# Nanobody substitutions against a Nocardia DUF7264 protein

An aspartate at the start of a short strand stood out in the binding site of this DUF7264 domain-containing protein from an unclassified Nocardia. The starting nanobody (VHH) met both its side chain and its backbone, and extended across the neighboring strands. All structures and binding effects were predicted rather than measured, and may be mistaken.

Target sequence: MTIGNVPIHDRLILVAGQDLLHEIRLPADSRLEVGTAVKLVIYDRTEATQLATWPASVDTDRVRWTVTSEQTDQITSPGARFRIYVDYPDDTTQCWYAGPVYRYH

Starting nanobody sequence: EVQLVESGGGLVQPGGSLRLSCAASGSISSADNTAWYRQAPGKGRELVAGIRWTGDIRYADSVKGRFTISRDNAKNTLYLQMNSLRPEDTAVYYCAFLVGGFRSPNLLSYWGQGTLVTVSS

This is the structural model for those sequences.
């Protein structure tokens, strides 16, 4: 038994000149409540400074990002990290994903 | 580096009005949640009004219809128009720029120093 909602640890991969197109689908029985908002936040290495925030499109069964390479190429800080935050309609927040940003050459 | 500076507090009679301003300096994403909180002596900090990064607005029930929150993104300034002030509105008012929702105010958030509002005859 785990107490607390631990985010999934994963990597966010950015490639110079490539748009970020990503989708998270919920399990078949799960739905996002209307009014749920989702964002991907980029932080510096210490997670003390917010470098960028990219909103997702939110549907009942999935969230999607379309982030242009113009936006993603601006992430140049060594050791950048990301988190995906979900703001629920009751004003609570959950972190779904957290991890390093990996700049693939 | 981000600094938040509140202004506009003061002493006002019941039924009066005040407008609070919160000027942000430094780099702040316009996609963040922004809010006014208040803390009366001996009480916990409570949400007064907030604007989600989506543009959705929240008010505490005790201020609904009397207070109006607004934001000027061009000036990075958050406002709180307070009308029909009551003695129970007496508190230190804080502006905040939040990573999380308004019930999660301590998650990588920026806070001002506070501005005192006193409503007294």
């Amino acid at each position: 038994m785990t107490i607390g909602n631990v985010p999934i640890h994963d990597r966010l991969i950015l490639v110079a000149g490539q748009d970020l197109l990503h989708e998270i689908r919920l399990p078949a029985d799960s739905r996002l409540e209307v009014g749920t908002a989702v964002k991907l936040v980029i932080y510096d290495r210490t997670e003390a400074t917010q470098l960028a925030t990219w909103p997702a499109s939110v549907d009942t069964d999935r969230v999607r990002w379309t982030v242009t390479s113009e936006q993603t190429d601006q992430i140049t800080s060594p050791g950048a990290r990301f988190r995906i935050y979900v703001d629920y309609p009751d004003d609570t927040t959950q972190c779904w994903y957290a991890g390093p940003v990996y700049r693939y050459h | 580096e981000v600094q938040l500076v509140e202004s506009g507090g003061g002493l006002v009679q019941p039924g009066g009005s005040l407008r609070l301003s919160c000027a942000a300096s430094g780099s702040i994403s316009s996609a963040d949640n922004t809010a006014w909180y208040r803390q009366a002596p001996g009480k916990g900090r409570e949400l007064v009004a907030g604007i989600r990064w989506t543009g959705d607005i929240r008010y505490a029930d005790s201020v609904k219809g009397r207070f109006t929150i607004s934001r000027d993104n061009a000036k990075n300034t958050l406002y709180l128009q307070m009308n029909s002030l009551r003695p129970e509105d007496t508190a230190v008012y804080y502006c905040a720029f939040l990573v999380g929702g308004f019930r999660s105010p301590n998650l990588l958030s920026y806070w001002g120093q506070g501005t005192l509002v006193t409503v007294s005859s």

Numbering is sequential along each chain and follows no antibody scheme. Every substitution was made in the binder, on the best design so far.

## The CDR3 turn and CDR1

The first step combined Thr54→Met in CDR2 with Phe102→Tyr and Ser104→His in CDR3. Phe102 had rested against the target's Asp91, while Thr54 grazed its Ala37 and Ser104 its Asp91 to Thr93 stretch. The predicted effect on binding, judged against the starting design, was a reduction. No reliable pose emerged, and the loss could not be assigned to any one substitution.

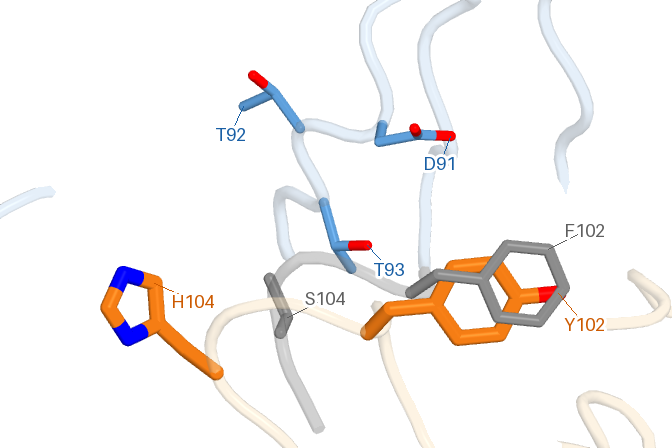
Phe102→Tyr and Ser104→His near Asp91, Thr92 and Thr93, with old side chains in gray, new ones in orange and target residues in blue. These views use one predicted model apiece and draw its polar contacts as dashes; the text goes by what most predictions agree on, which may be fewer bonds.

Ser104→Asp then changed that lightly touching serine alone. For this binder, it was predicted to be binding-neutral and was not kept. The aspartate hydrogen-bonded to the backbone of target Thr93, while other contacts shifted, with Trp53 leaving target Val38. The gains and losses may have cancelled.

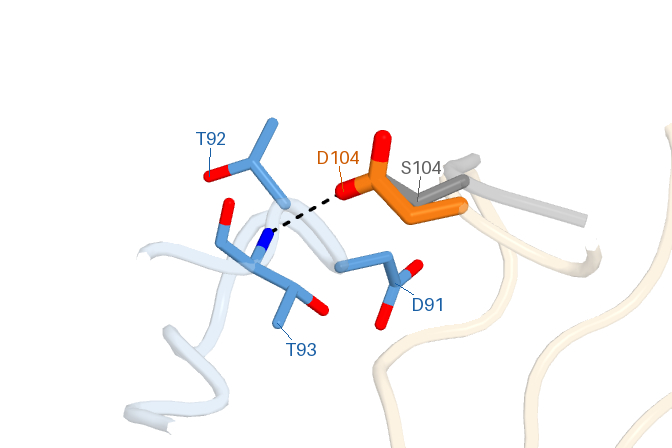
Ser104→Asp beside target Asp91, Thr92 and Thr93.

In CDR1, Ser29→Arg was paired with Asn33→Tyr. Ser29 had brushed target Gln50 and Thr53, and Asn33 had hydrogen-bonded to target Asp87. Modelled binding worsened, and the complex could not be placed with confidence. A bulky ring may not fit where the small amide met Asp87, although the arginine could also have been responsible.

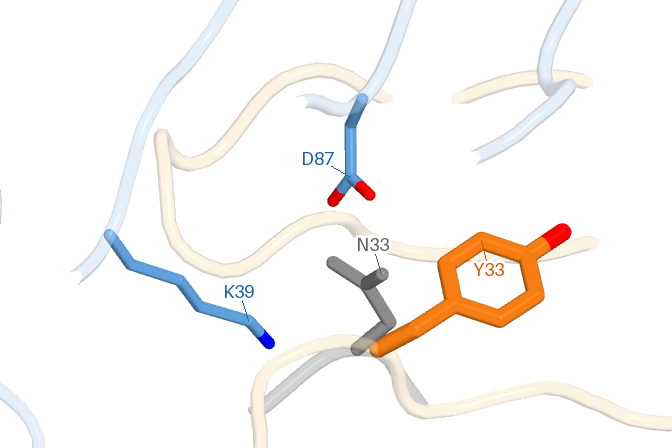
Asn33→Tyr, laid onto the earlier design's pose, with target Lys39 and Asp87.

Gly100→Asn added a side chain where CDR3 passed lightly over target Asp87 and Thr93. The computed effect was neutral, and glycine stayed. Asn100 lay against Thr93, but Leu107 lost contact with target Tyr85, suggesting an even trade.

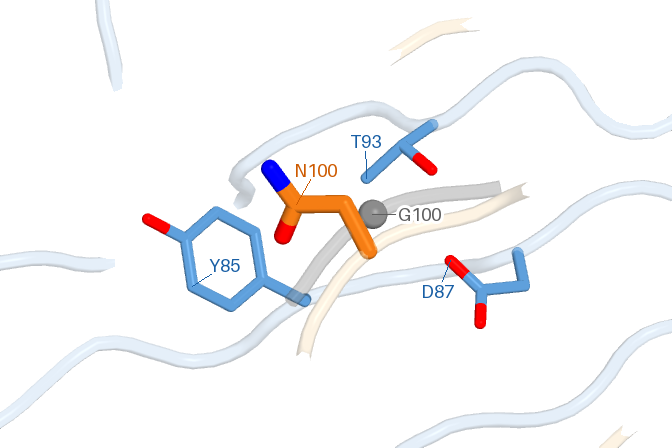
Gly100→Asn with target Tyr85, Asp87 and Thr93.

The next step joined Ala31→Leu and Arg103→Gly. Ala31 had sat against target Thr53, while Arg103 lay along target Asp91 and shared a backbone hydrogen bond with it. The pair was predicted to hinder binding and gave no dependable pose. Glycine might have loosened the backbone pairing, but this step alone could not separate the substitutions.

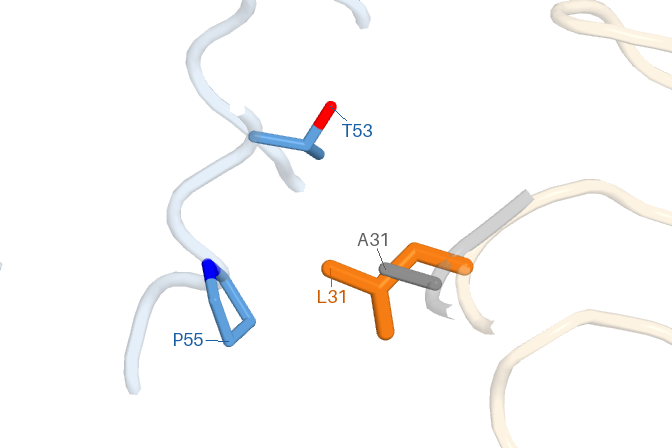
Ala31→Leu near target Thr53 and Pro55.

## Arginines and leucines of CDR2 and CDR3

Arg58→Thr, Leu98→Ile and Leu107→Gly were made together. Arg58 of CDR2 had formed a salt bridge with target Asp91 and a hydrogen bond to the Pro89 backbone. Leu107 had leaned on target Tyr85, and Leu98 only skimmed Lys39. Predicted binding worsened, with no well-defined complex. Removing either the salt bridge or the hydrophobic contact could account for this.

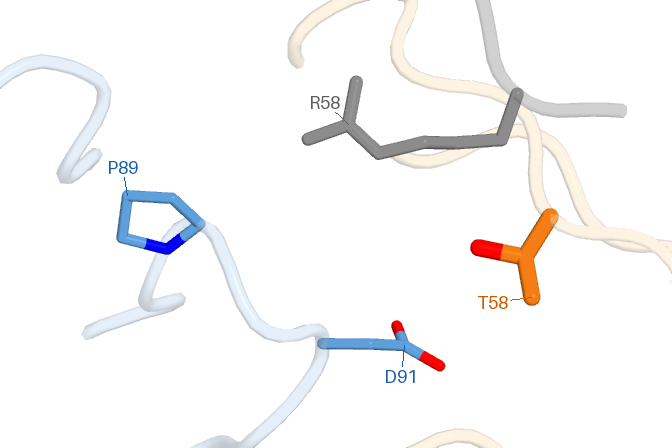
Arg58→Thr with target Pro89 and Asp91.

Arg103→Thr altered only the residue whose backbone paired with target Asp91. Judged against the best design so far, still the starting one, the predicted effect was a reduction. The pose became uncertain. Threonine can make the same backbone bond, so the long, positive side chain probably mattered beside this acidic stretch.

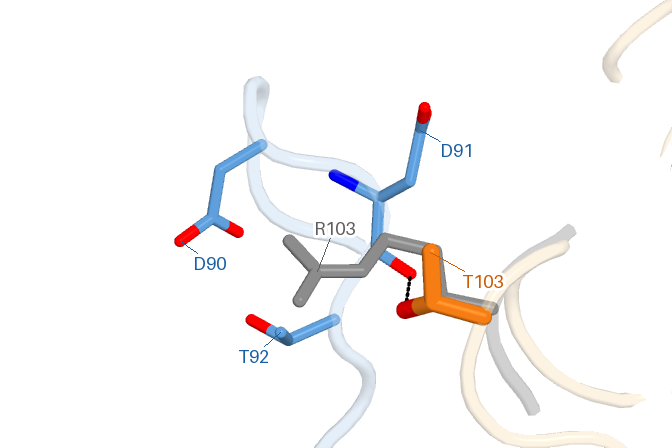
Arg103→Thr beside target Asp90, Asp91 and Thr92.

## The Thr53 and Pro55 patch

Ala31→Leu was next made alone, enlarging the side chain that touched target Thr53. It was predicted to help binding and was carried forward. Leu31 reached both Thr53 and Pro55, and its backbone hydrogen-bonded to target Lys39; Arg103 also gained contact with target Thr92. Leucine probably covered nonpolar surface that alanine had left open. The result pointed to Arg103→Gly as the cause of the earlier pair's loss.

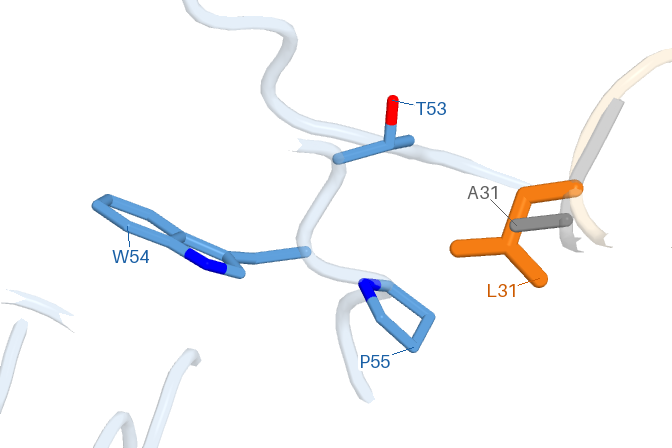
Ala31→Leu with target Thr53, Trp54 and Pro55.

## Around Asp87 and Asp91

Ser104→Tyr replaced a serine that by now hydrogen-bonded to the target's Thr93 backbone. Modelled binding held, and the substitution was set aside. The ring lay against target Thr92 instead, and Leu108 shifted from target Tyr43 to Tyr85. Position 104 appeared to accept quite different side chains.

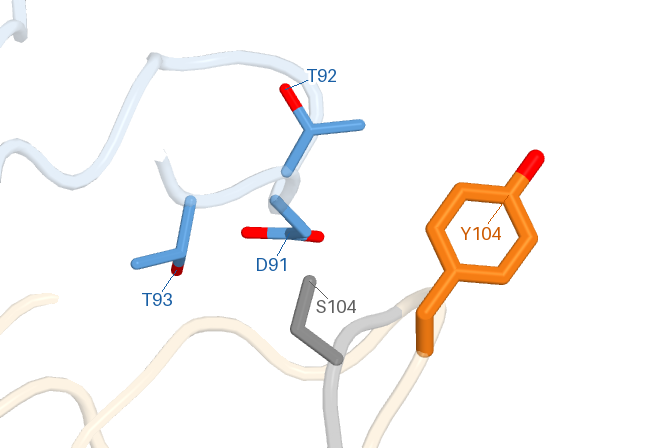
Ser104→Tyr near target Asp91, Thr92 and Thr93.

Arg58→Lys kept the positive charge of the residue that engaged target Asp91 and the Pro89 backbone. The predicted effect was a large reduction in binding, and no trustworthy pose remained. Charge alone seemed insufficient, perhaps because lysine lacks the reach and the flat array of hydrogen-bond donors of arginine's guanidinium group.

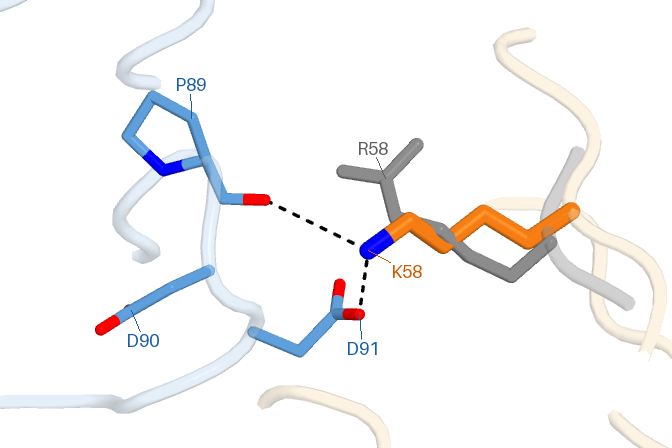
Arg58→Lys with target Pro89, Asp90 and Asp91.

Gly101→Arg put a long side chain on a residue whose backbone hydrogen-bonded to target Thr93. For this binder, it was predicted to hinder binding severely, leaving the pose unresolved. The nearby target aspartates might seem to invite an arginine, but the turn probably needed the small size or backbone freedom of glycine.

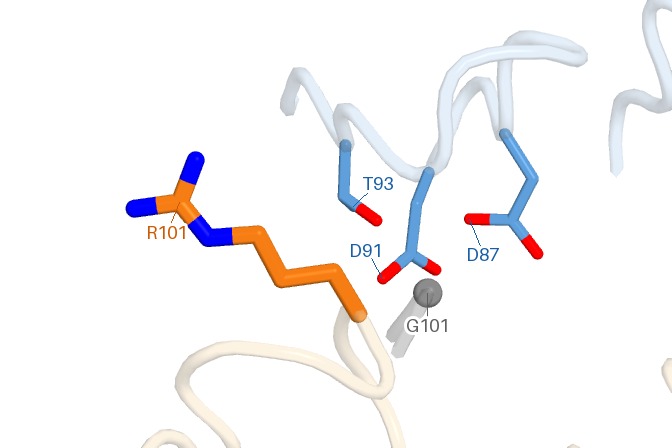
Gly101→Arg among target Asp87, Asp91 and Thr93.

Arg52→Gly and Thr54→Asn both altered CDR2. Arg52 had hydrogen-bonded to the backbone of target Gly35 and to Asp87, whereas Thr54 had only a marginal contact with Ala37. Computed binding worsened greatly, without a settled pose. Loss of the Arg52 side chain was the likelier cause, although it was not isolated.

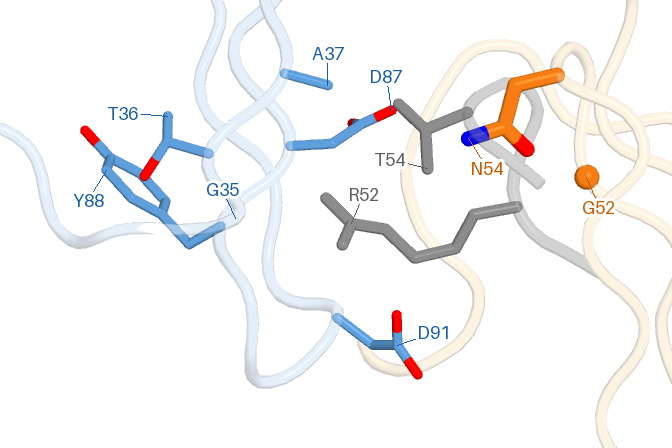
Arg52→Gly and Thr54→Asn with target Gly35, Thr36, Ala37, Asp87, Tyr88 and Asp91.

Arg52→His changed the same partner of Gly35 and Asp87, this time alongside Ser104→Asp, at the serine bonded to the Thr93 backbone. The predicted effect was an improvement, and both were retained. His52 hydrogen-bonded to Asp87 and lay against it, and Asp104 kept the Thr93 bond, although Arg58 lost its bond to Pro89. The compact ring may have fitted Asp87 better. Ser104→Asp had been neutral in an earlier background, but histidine was never tested alone, so the credit remained shared.

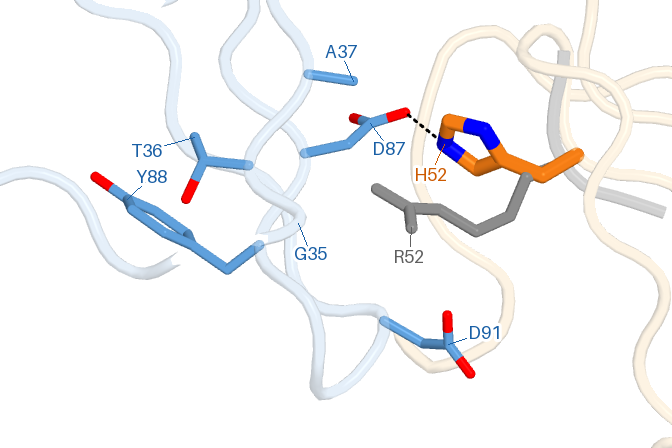
Arg52→His with target Gly35, Thr36, Ala37, Asp87, Tyr88 and Asp91.

## The far side of CDR3

Asn106→Asp added a negative charge at a position with no stable target contact. It was predicted to be binding-neutral and was not adopted. The aspartate likewise stayed clear of the target, which probably explained the indifference. Leu108 lost its contact with target Tyr43 at no apparent cost.

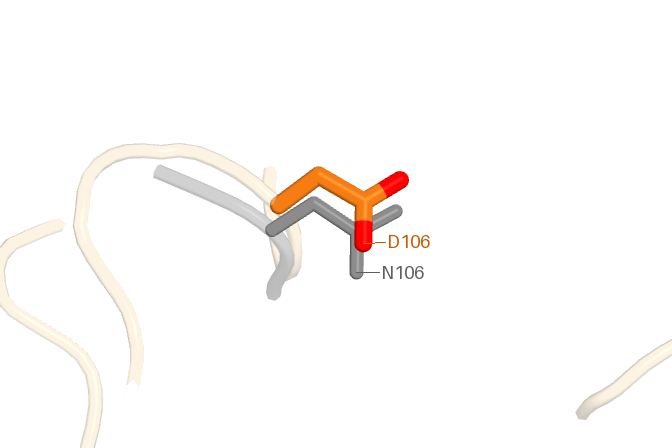
Asn106→Asp, with no target residue close enough to be drawn.

Leu108→Gly removed the side chain that rested against target Tyr43. Predicted binding improved, and this became the best design so far. Gly108 made no persistent contact, so the contacts did not explain the gain. Added flexibility may have let CDR3 settle more easily.

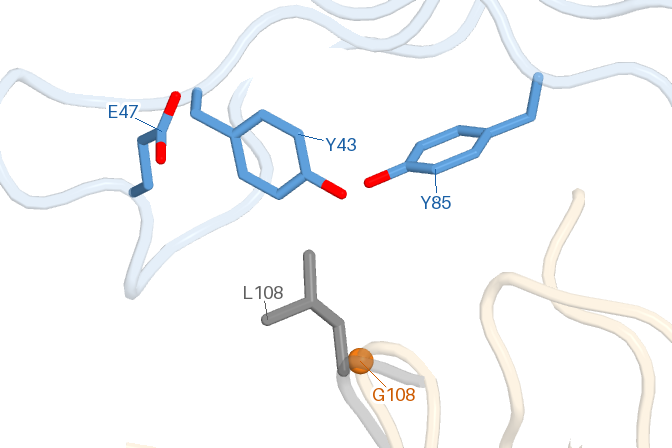
Leu108→Gly near target Tyr43, Glu47 and Tyr85.

## Contacts across the three loops

Arg58→Asn put a short, neutral amide in place of the salt bridge to target Asp91. Against the best design so far, the computed effect was a large reduction. Asn58 still hydrogen-bonded to Asp91, but the ion pair and the close side-chain packing were gone. Taken with the lysine result, this suggested that the site needed both the charge and the shape of arginine.

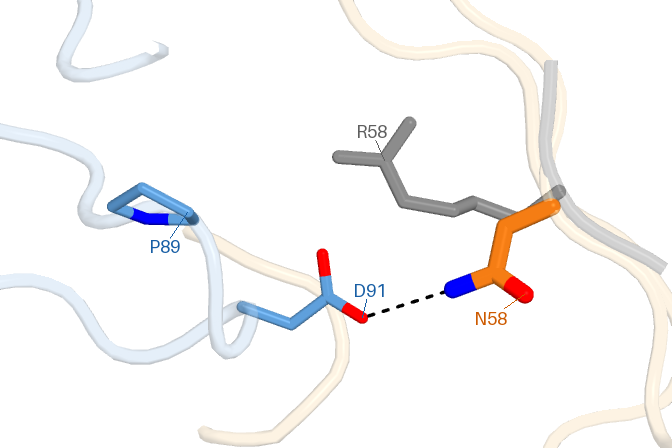
Arg58→Asn with target Pro89 and Asp91.

Ser29→Glu was combined with Leu107→Tyr. Ser29 had by then been hydrogen-bonding to target Thr53, and Leu107 touching target Tyr85 and Thr93. The pair was predicted to hinder binding strongly. Glu29 made no lasting contact, while Tyr107 kept Tyr85 and hydrogen-bonded to target Arg83 but left Thr93. The new bond apparently did not offset the losses, and neither substitution could be singled out.

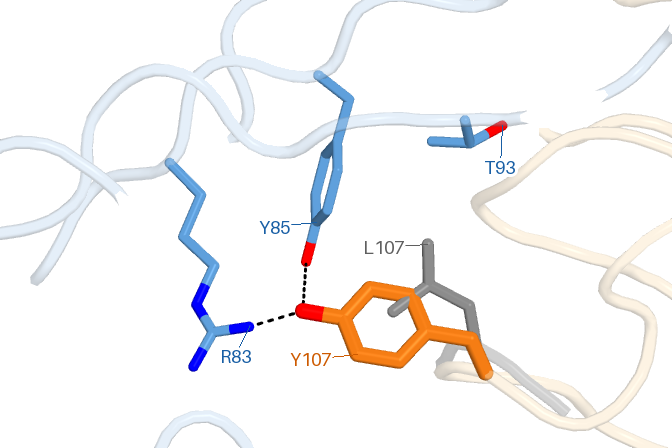
Leu107→Tyr with target Arg83, Tyr85 and Thr93.

Leu98→Tyr, Phe102→Trp and Arg103→Lys each kept the broad character of a CDR3 residue. Leu98 had grazed target Lys39. Phe102 and Arg103 had both lain against target Asp91 and paired with its backbone, with Arg103 also touching Thr92 and forming a salt bridge to Asp90. Modelled binding worsened sharply, and no credible pose was found. Larger rings may have crowded the loop, or lysine may have been a poor stand-in for arginine.

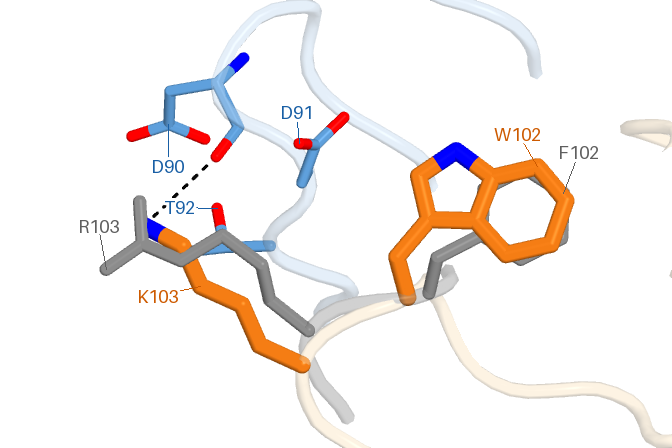
Arg103→Lys and Phe102→Trp beside target Asp90, Asp91 and Thr92.

Ser27→Arg and Asp32→Asn in CDR1 accompanied Asp56→Ser in CDR2. Ser27 had lightly touched target Thr49, Asp32 had hydrogen-bonded to target Gln50, and Asp56 had no regular partner. The predicted effect was an improvement, and all three were kept. Arg27 reached the backbone of target Leu51 with a hydrogen bond, Asn32 preserved the Gln50 bond, and Ser56 remained free. The new bond or the reduced negative charge near an acidic site could have contributed, but no substitution was isolated.

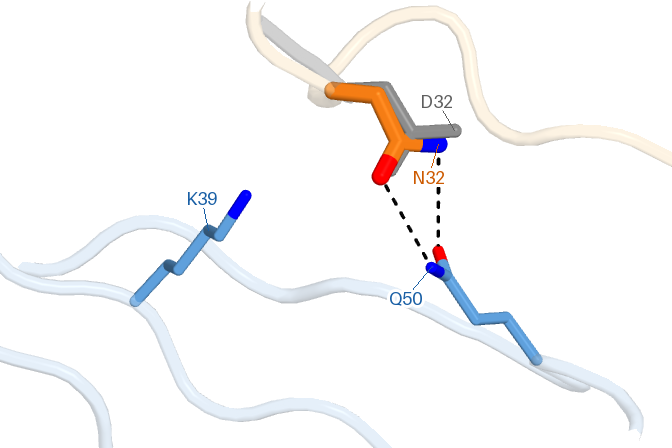
Asp32→Asn with target Lys39 and Gln50.

## The resulting interface

The best design overall carried Ser27→Arg, Ala31→Leu, Asp32→Asn, Arg52→His, Asp56→Ser, Ser104→Asp and Leu108→Gly. It was predicted to bind far better than the starting nanobody, and its interface was modelled with confidence.

Final nanobody sequence: EVQLVESGGGLVQPGGSLRLSCAASGRISSLNNTAWYRQAPGKGRELVAGIHWTGSIRYADSVKGRFTISRDNAKNTLYLQMNSLRPEDTAVYYCAFLVGGFRDPNLGSYWGQGTLVTVSS

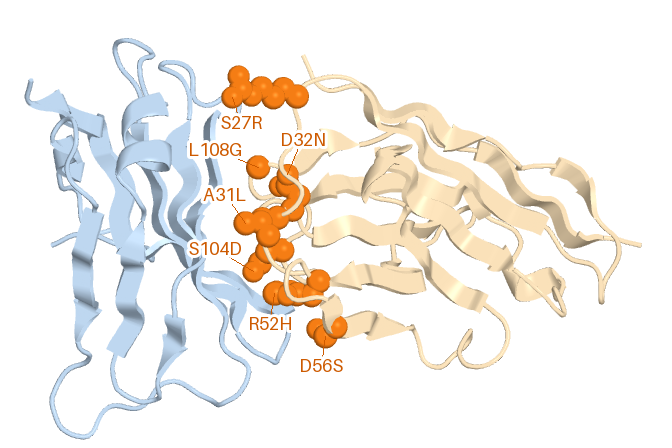
The whole final complex, with the target in pale blue, the binder in pale orange and side chains that differ from the start as orange spheres.

The predictions favored a binder built around the target's Asp87 and Asp91. Asp91 was best met by a salt bridge from Arg58 and by backbone pairing with Phe102 and Arg103, beside a Gly101 bonded to target Thr93. Asp87 took hydrogen bonds from Asn33, His52 and Trp53. Nonpolar side chains suited the flanks: Leu31 over target Thr53 and Pro55, Val99 and Leu107 against Tyr85, and the never-varied Trp53 across Ala37 to Lys39 and Pro55. Polar residues at binder positions 27, 29 and 32 bonded to target Leu51, Thr53 and Gln50.

Binder positions 100, 104 and 106 tolerated the single substitutions tried, and glycine was preferred to leucine at 108. The predictions argued against replacing Arg58, even with lysine, shortening Arg103, or putting a large side chain at 101. Changes at 29, 33, 54, 98, 102 and 107 lost ground only in combinations, so the evidence against each was weaker.